Scientist: This site on the flagellar biosynthesis protein FlgN, from Piscirickettsiaceae, is a helical surface where acidic side chains lie among greasy ones. How does a nanobody cover the hydrocarbon without stranding those charges?

The target sequence is MIPAVNPKDISHQLDLLLENLTLFETILDQEAIHLHKVDPDSLLALLEKKESVSEEVSNQFQKLSNSLSPNANEPLSLKELLLMESVQSLPKPIIQQLEDANMLATNCYQKNTANGVAVHALSNMNESVLGLLKGQSKSNQTYSASGKATLGKSTTQPLGKA

The starting nanobody is EVQLVESGGGLVQPGGSLRLSCAASGFLVRYHVLAWFRQAPGKEREGVSGIGGRNGNTYYADSVKGRFTISSDNAKNTVYLQMNSLRPEDTAVYYCARLLITELPPDFGGALAYWGKGTLVTVSS

In silico complex, binder last:
Amino acid sequence: MIPAVNPKDISHQLDLLLENLTLFETILDQEAIHLHKVDPDSLLALLEKKESVSEEVSNQFQKLSNSLSPNANEPLSLKELLLMESVQSLPKPIIQQLEDANMLATNCYQKNTANGVAVHALSNMNESVLGLLKGQSKSNQTYSASGKATLGKSTTQPLGKA
Amino acid sequence: EVQLVESGGGLVQPGGSLRLSCAASGFLVRYHVLAWFRQAPGKEREGVSGIGGRNGNTYYADSVKGRFTISSDNAKNTVYLQMNSLRPEDTAVYYCARLLITELPPDFGGALAYWGKGTLVTVSS
């Protein structure tokens, strides 16, 4: 049984997904700049928007995957969707939208991963430095079981001019 | 990694033409906002032309309207600036920028951007 696929509905879902992937990639690029300049106030200002757009992308992707692969137990990746014969029979503009979405999502994944590493490194460094300077790292230094650090007041520590 | 590489600058007589190219990598030109800026000696960098975002709209500064045309080749991931009827006051270093915004605004100022290294355009007799 071949599922009924409405190309107009798929194209509309893809337009929405591409819009939010573009916004997410833009937010990640803004985040990377603020990480490079070590600007924690600007990073905090982005956090809520980044989380909101990330959730919307996930929801839109799940909807798209369910529409294109309704019999799958788990959502298929964009790359896996592009391999489906039924998807390859869709109009060429829709196939191009899927290819673009896969490229944008790959860029977002790579950038989000790189930014996550940078945030973790900055958080650990700032807590260690702050503790040494103030002698108030008692909970952090004696709390060795955690091994993790959180962003604290060191997020307001000055940088040189931007 | 986002990279922008400009080319096509040079020396040209008044009334002449040049075509600048900006090859982009690390993002799809089709879905993002790119712009040309220029900086003449002793002046602040100013917006010249922009293209893109979801709506594909274009923008031109009043000083270049009718003479400059921005375009893109999505297959080559490249943006072009065709500059015609060049004047001595167009002499500047021209920069390609990827603006970190989702739609082309009426105001180029204040936006975070990735910048190319620039290409020199000299208009002189």
């Amino acid at each position: 049984m071949i599922p009924a696929v409405n190309p107009k509905d798929i194209s509309h879902q893809l337009d929405l997904l591409l819009e939010n992937l573009t916004l997410f990639e833009t937010i990640l690029d803004q985040e990377a700049i603020h990480l490079h300049k070590v600007d924690p106030d600007s990073l905090l200002a982005l956090l809520e928007k980044k989380e909101s757009v990330s959730e919307e992308v996930s929801n839109q992707f799940q909807k798209l995957s369910n529409s294109l692969s309704p019999n799958a137990n788990e959502p298929l990746s964009l790359k896996e969707l592009l391999l489906m014969e039924s998807v390859q029979s869709l109009p060429k503009p829709i196939i191009q939208q899927l290819e673009d979405a896969n490229m944008l999502a790959t860029n977002c994944y790579q950038k989000n991963t790189a930014n996550g590493v940078a945030v973790h490194a900055l958080s650990n460094m700032n807590e260690s430095v702050l503790g040494l300077l103030k002698g108030q790292s008692k909970s952090n230094q004696t709390y060795s079981a955690s091994g993790k650090a959180t962003l604290g007041k060191s997020t307001t520590q000055p940088l040189g001019k931007a | 990694e986002v990279q922008l590489v400009e080319s096509g600058g040079g020396l040209v007589q008044p009334g002449g033409s040049l075509r600048l190219s900006c090859a982009a990598s690390g993002f799809l030109v089709r879905y993002h906002v790119l712009a040309w800026f220029r900086q003449a000696p002793g002046k602040e960098r100013e917006g010249v032309s922009g293209i893109g975002g979801r709506n594909g709209n274009t923008y031109y500064a009043d000083s270049v309207k009718g003479r400059f045309t921005i375009s893109s080749d999505n297959a080559k991931n490249t943006v072009y600036l065709q500059m015609n009827s060049l004047r001595p006051e167009d002499t500047a270093v021209y920069y390609c920028a990827r603006l970190l915004i989702t739609e082309l605004p009426p105001d180029f100022g204040g936006a975070l951007a990735y910048w190319g290294k620039g290409t020199l355009v000299t208009v002189s007799s």

Colleague: Nothing here comes from binding measurements; every structure and effect is predicted. Numbering runs sequentially along each chain, not by an antibody scheme. Each mutant is compared with the baseline, the best design so far.

Scientist: Would changing the binder's tyrosine 31 to arginine, in CDR1, disrupt binding?

Colleague: Yes, predicted binding is badly disrupted. Tyr31 lies against the target's Leu18, Asp100 and Leu104 and hydrogen-bonds to that aspartate. Arginine yields no reliable bound structure, so a complementary charge apparently cannot replace the ring.

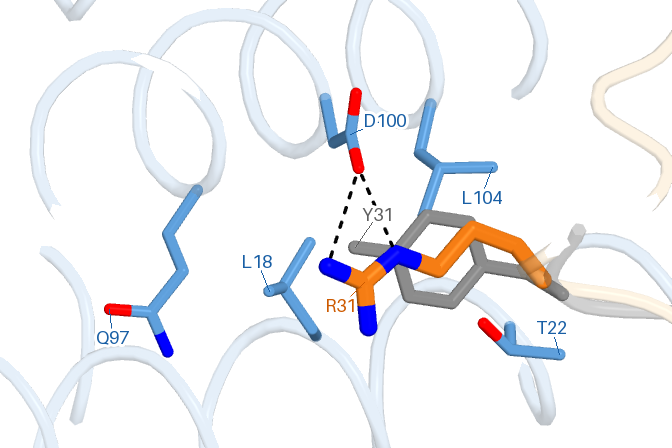
Tyrosine 31 to arginine near target Leu18, Asp100 and Leu104, with the old side chain gray, the new one orange and target residues blue. Each close-up shows one of several predicted models, with close polar atoms joined by dashes; the description keeps to bonds found in a majority of the models.

Scientist: Is tyrosine 31 to alanine likely to hurt the interaction?

Colleague: Yes, it likely hurts a great deal. Alanine keeps the target's Leu104 but loses Leu18 and Asp100. Tyrosine probably suits this spot by offering both a hydrophobic face and a hydroxyl.

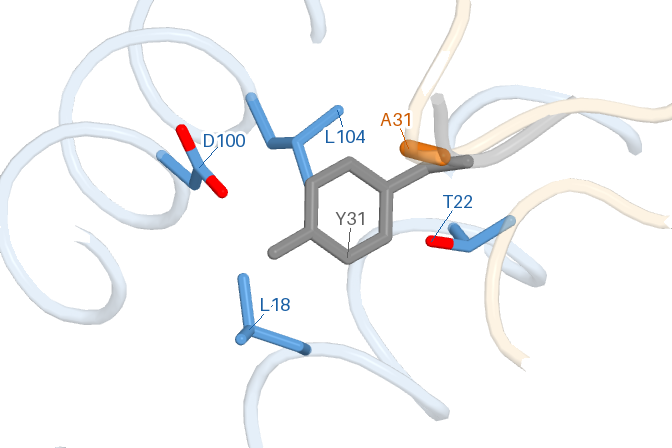
Tyrosine 31 to alanine, with target Leu18, Asp100 and Leu104.

Scientist: Would histidine 32 to arginine hurt how this binder sticks?

Colleague: Yes, it's predicted to hurt severely. His32, in CDR1, rests on the target's Thr22 and Glu25 and hydrogen-bonds to the glutamate. Arginine leaves the placement uncertain; perhaps only a compact side chain fits.

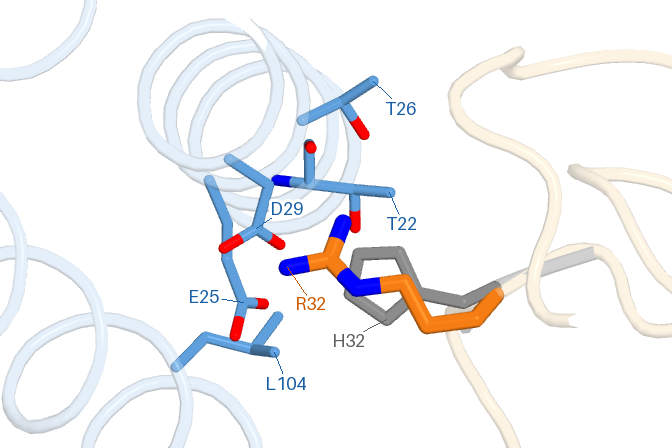
Histidine 32 to arginine, overlaid on the earlier pose, with target Thr22 and Glu25.

Scientist: In CDR3, would leucine 100 to valine disrupt binding?

Colleague: Yes, modelled binding weakens. Both side chains touch the target's Asp29 and Gln30, but with valine the backbone hydrogen bond to Gln30 disappears and the binder shifts. Branching beside the backbone may be awkward here.

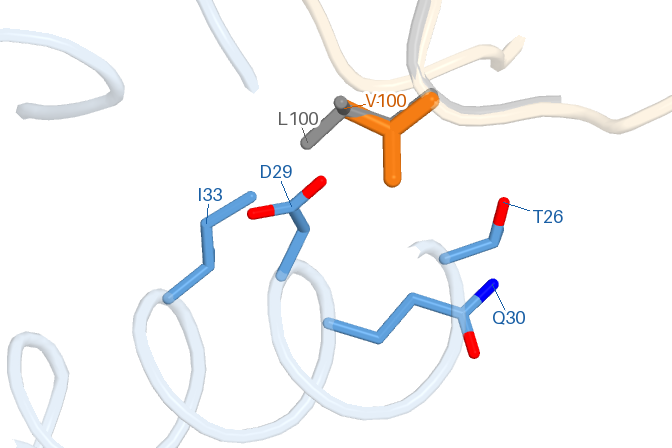
Leucine 100 to valine, with target Asp29 and Gln30.

Scientist: Can you tell me whether leucine 28 to asparagine is likely to hurt?

Colleague: Yes, it likely hurts badly. This CDR1 leucine covers the target's Met103 and Leu104, and the mutant has no dependable docking position. A polar amide is presumably a poor partner for that greasy patch.

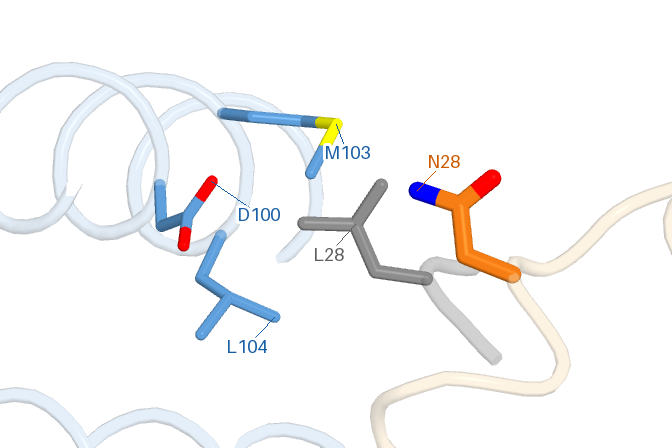
Leucine 28 to asparagine, with target Met103 and Leu104.

Scientist: Would leucine 100 to phenylalanine loosen the binder's hold?

Colleague: Yes, it's predicted to. The ring keeps leucine's contacts and adds the target's Ile33, but binder Tyr114 loses Ile33, and binder Gly26 loses its backbone hydrogen bond to target Lys111. The added bulk may cost more elsewhere than it gains locally.

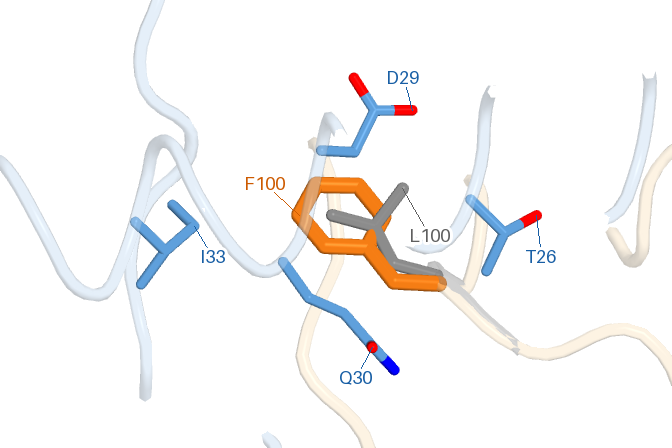
Leucine 100 to phenylalanine, with target Asp29, Gln30 and Ile33.

Scientist: Would threonine 102 to methionine disrupt binding?

Colleague: No, it enhances predicted binding. In CDR3, threonine touches only the target's Leu23, while methionine spans Thr22 as well. Its long, flexible, nonpolar chain probably covers the helix better. This mutant becomes the baseline.

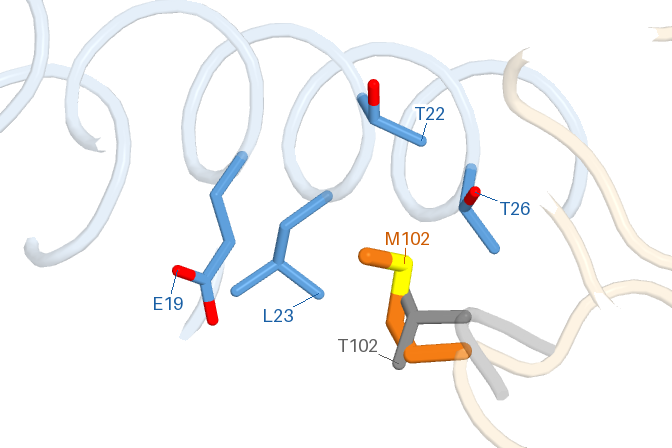
Threonine 102 to methionine, with target Thr22 and Leu23.

Scientist: On that baseline, is leucine 100 to glutamine likely to hurt?

Colleague: Yes, it likely hurts greatly. Leucine now sits against the target's Asp29, Gln30 and Ile33. Glutamine merely grazes these and Thr26, and the binder moves. Despite its polar neighbours, this position seems to need hydrocarbon.

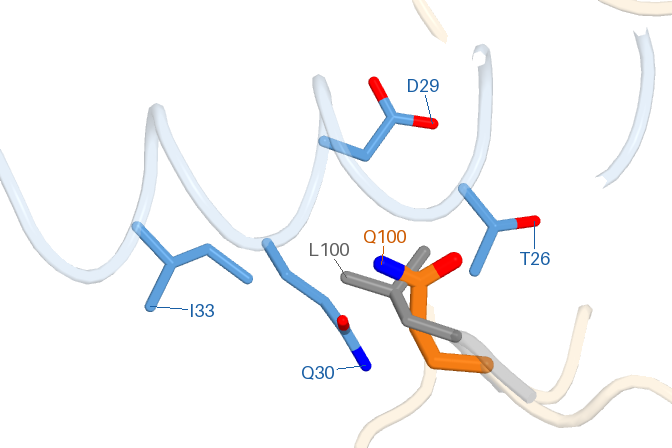
Leucine 100 to glutamine, with target Thr26, Asp29, Gln30 and Ile33.

Scientist: With Met102 present, would tyrosine 31 to alanine hurt how it sticks?

Colleague: Yes, the predicted loss is again large. The target's Leu18 and Asp100 drop out of reach, leaving only Leu104. Methionine evidently doesn't compensate.

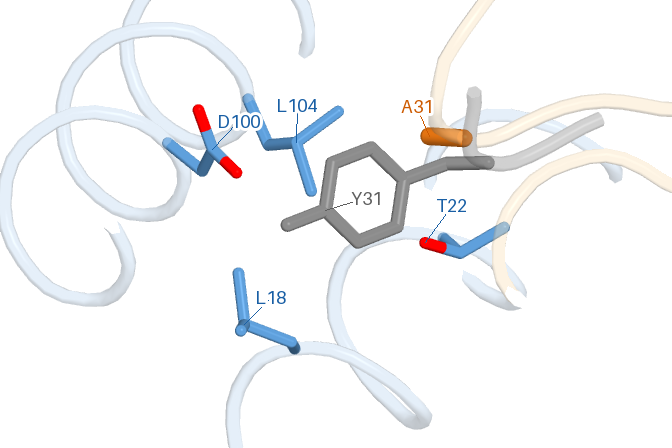
Tyrosine 31 to alanine, with target Leu18, Thr22, Asp100 and Leu104.

Scientist: Would tyrosine 114 to arginine disrupt binding?

Colleague: Yes, computed binding declines. This CDR3 tyrosine leans on the target's Asp29 and Ile33 and hydrogen-bonds to the Asp29 backbone. Arginine only brushes them, so the ring's fit probably matters more than an opposite charge.

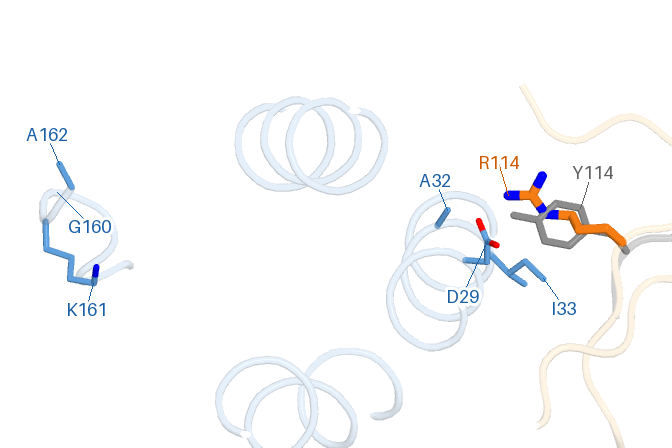
Tyrosine 114 to arginine, with target Asp29, Ala32 and Ile33.

Scientist: Is methionine 102 to alanine likely to hurt the interaction?

Colleague: Yes, it likely hurts considerably. Alanine gives up the target's Thr22 and Leu23 and makes no lasting contact, which suggests that reach matters here.

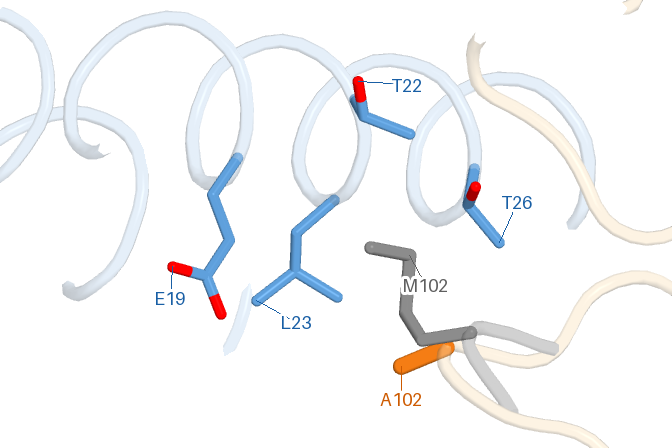
Methionine 102 to alanine, with target Thr22 and Leu23.

Scientist: Would leucine 100 to isoleucine weaken the grip?

Colleague: Yes, it's predicted to weaken it sharply. Isoleucine retains leucine's contacts and adds the target's Thr26, so local packing doesn't explain it. The binder does shift, separating its Leu112 from target Gln30 and its Gly26 from target Lys111. As with valine, branching beside the backbone may be responsible.

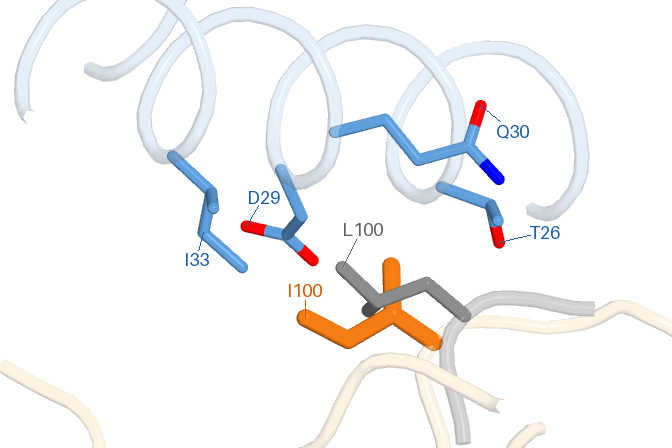
Leucine 100 to isoleucine, with target Thr26, Asp29, Gln30 and Ile33.

Scientist: Would leucine 112 to arginine disrupt binding?

Colleague: Yes, modelled binding is heavily disrupted. This CDR3 leucine nestles against the target's Gln30, Ile33 and His34. In a shifted complex, arginine keeps only Ile33 of those, reaches target Gln157 and sits near target Lys37, whose positive charge probably repels it.

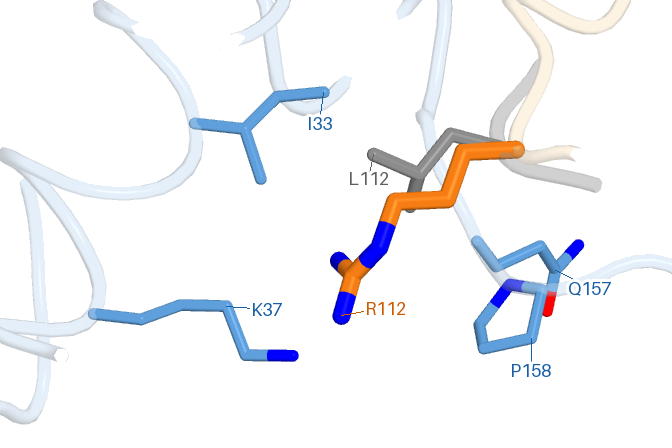
Leucine 112 to arginine, with target Ile33, Lys37 and Gln157.

Scientist: Could you say whether leucine 112 to phenylalanine is likely to hurt?

Colleague: Yes, it likely hurts a lot. The ring holds the target's Ile33 and His34 but trades Gln30 for Lys153. The binder moves, and its Arg30 loses a salt bridge to target Asp100. Hydrophobicity alone seems insufficient without the shape.

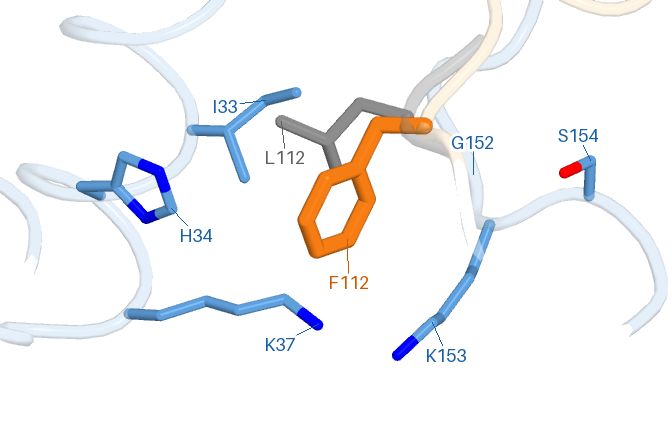
Leucine 112 to phenylalanine, with target Ile33, His34 and Lys153.

Scientist: Would methionine 102 to isoleucine hurt how it sticks?

Colleague: Yes, it's predicted to hurt substantially. Isoleucine keeps the target's Leu23 but swaps Thr22 for Thr26, and the binder repositions. Like threonine and alanine, it misses Thr22, perhaps because it is too short.

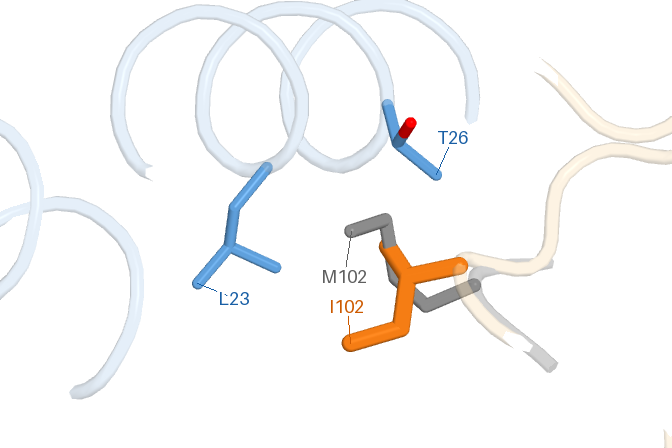
Methionine 102 to isoleucine, with target Leu23 and Thr26.

Scientist: Would leucine 112 to glycine disrupt binding?

Colleague: Yes, predicted binding falls. Glycine loses the target's Gln30 and His34 and scarcely meets Ile33, and the binder shifts. It costs less than arginine or phenylalanine, so a gap may be easier to tolerate than ill-fitting bulk.

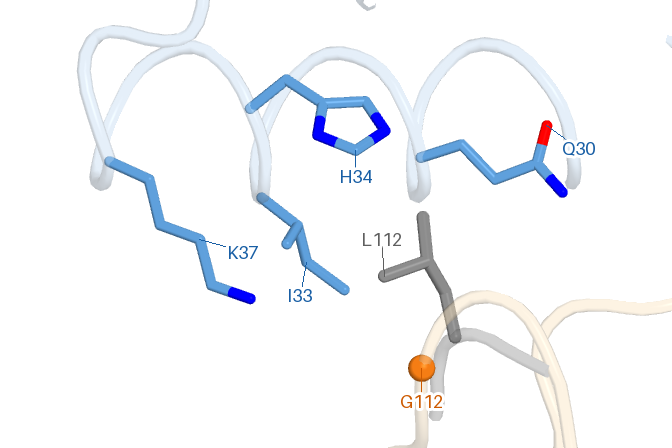
Leucine 112 to glycine, with target Gln30, Ile33 and His34.

Scientist: Is arginine 98 to tyrosine likely to hurt the interaction?

Colleague: No, it should actually help. Arg98, in CDR3, forms a salt bridge with the target's Asp29 but lies near its positively charged Lys111. Tyrosine hydrogen-bonds to Asp29 and rests against it, probably satisfying the acid without that repulsion. Although binder Leu100 loses target Ile33, this mutant becomes the baseline.

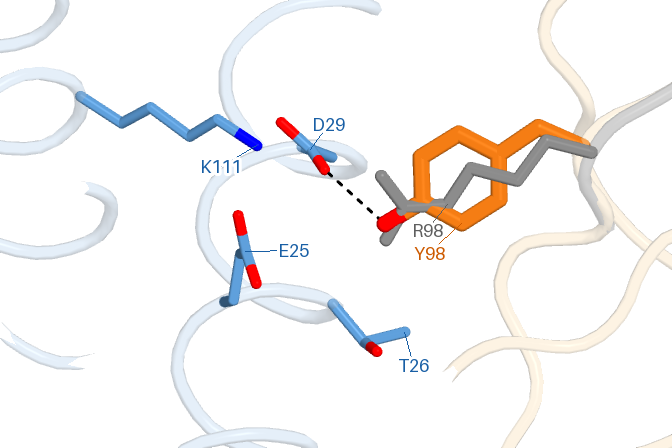
Arginine 98 to tyrosine, with target Asp29 and Lys111.

Scientist: Would glycine 26 to leucine hurt how that baseline sticks?

Colleague: Yes, it's predicted to hurt markedly. Leucine in this CDR1 position reaches the target's Met103 and Asn107 but forfeits the backbone hydrogen bond to Lys111. Binder Tyr31 also loses its hydrogen bond to target Asp100. The loop may depend on glycine's small size or backbone freedom.

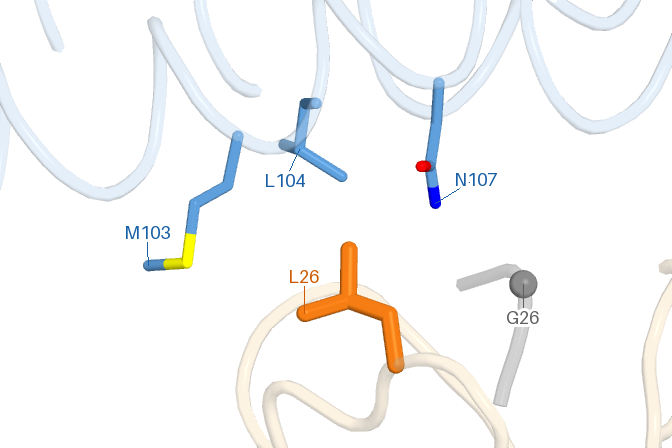
Glycine 26 to leucine, with target Met103, Leu104 and Asn107.

Scientist: Which design comes out best overall?

Colleague: The one carrying threonine 102 to methionine and arginine 98 to tyrosine. Its interface is modelled with confidence, and its predicted binding is far better than the starting nanobody's.

Its sequence is EVQLVESGGGLVQPGGSLRLSCAASGFLVRYHVLAWFRQAPGKEREGVSGIGGRNGNTYYADSVKGRFTISSDNAKNTVYLQMNSLRPEDTAVYYCAYLLIMELPPDFGGALAYWGKGTLVTVSS

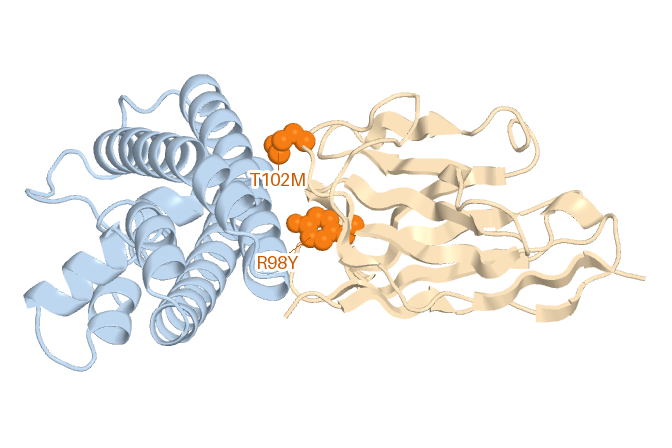
The whole final complex, with the target pale blue, the binder pale orange and side chains that differ from the start as orange spheres.

Scientist: So what does this target want from a binder?

Colleague: In CDR1, the predictions favor glycine at 26 for the backbone bond to target Lys111, and leucine at 28 over target Met103 and Leu104. They favor rings that can hydrogen-bond, Tyr31 and His32, against the target's Asp100 and Glu25. Binder Arg30 and Arg54 form salt bridges with target Asp100 and Asp15, though no mutant tests them.

In CDR3, they favor tyrosines at 98 and 114 beside target Asp29, a long, flexible methionine at 102 across target Thr22 and Leu23, and leucines at 100 and 112 around target Gln30.

They argue against swapping those rings for arginine just because an acid is close, putting positive charge near the target's Lys37 or Lys111, and making the leucines polar. Even hydrophobic replacements are disfavored at 100 and 112, where leucine's particular shape appears to keep the binder seated.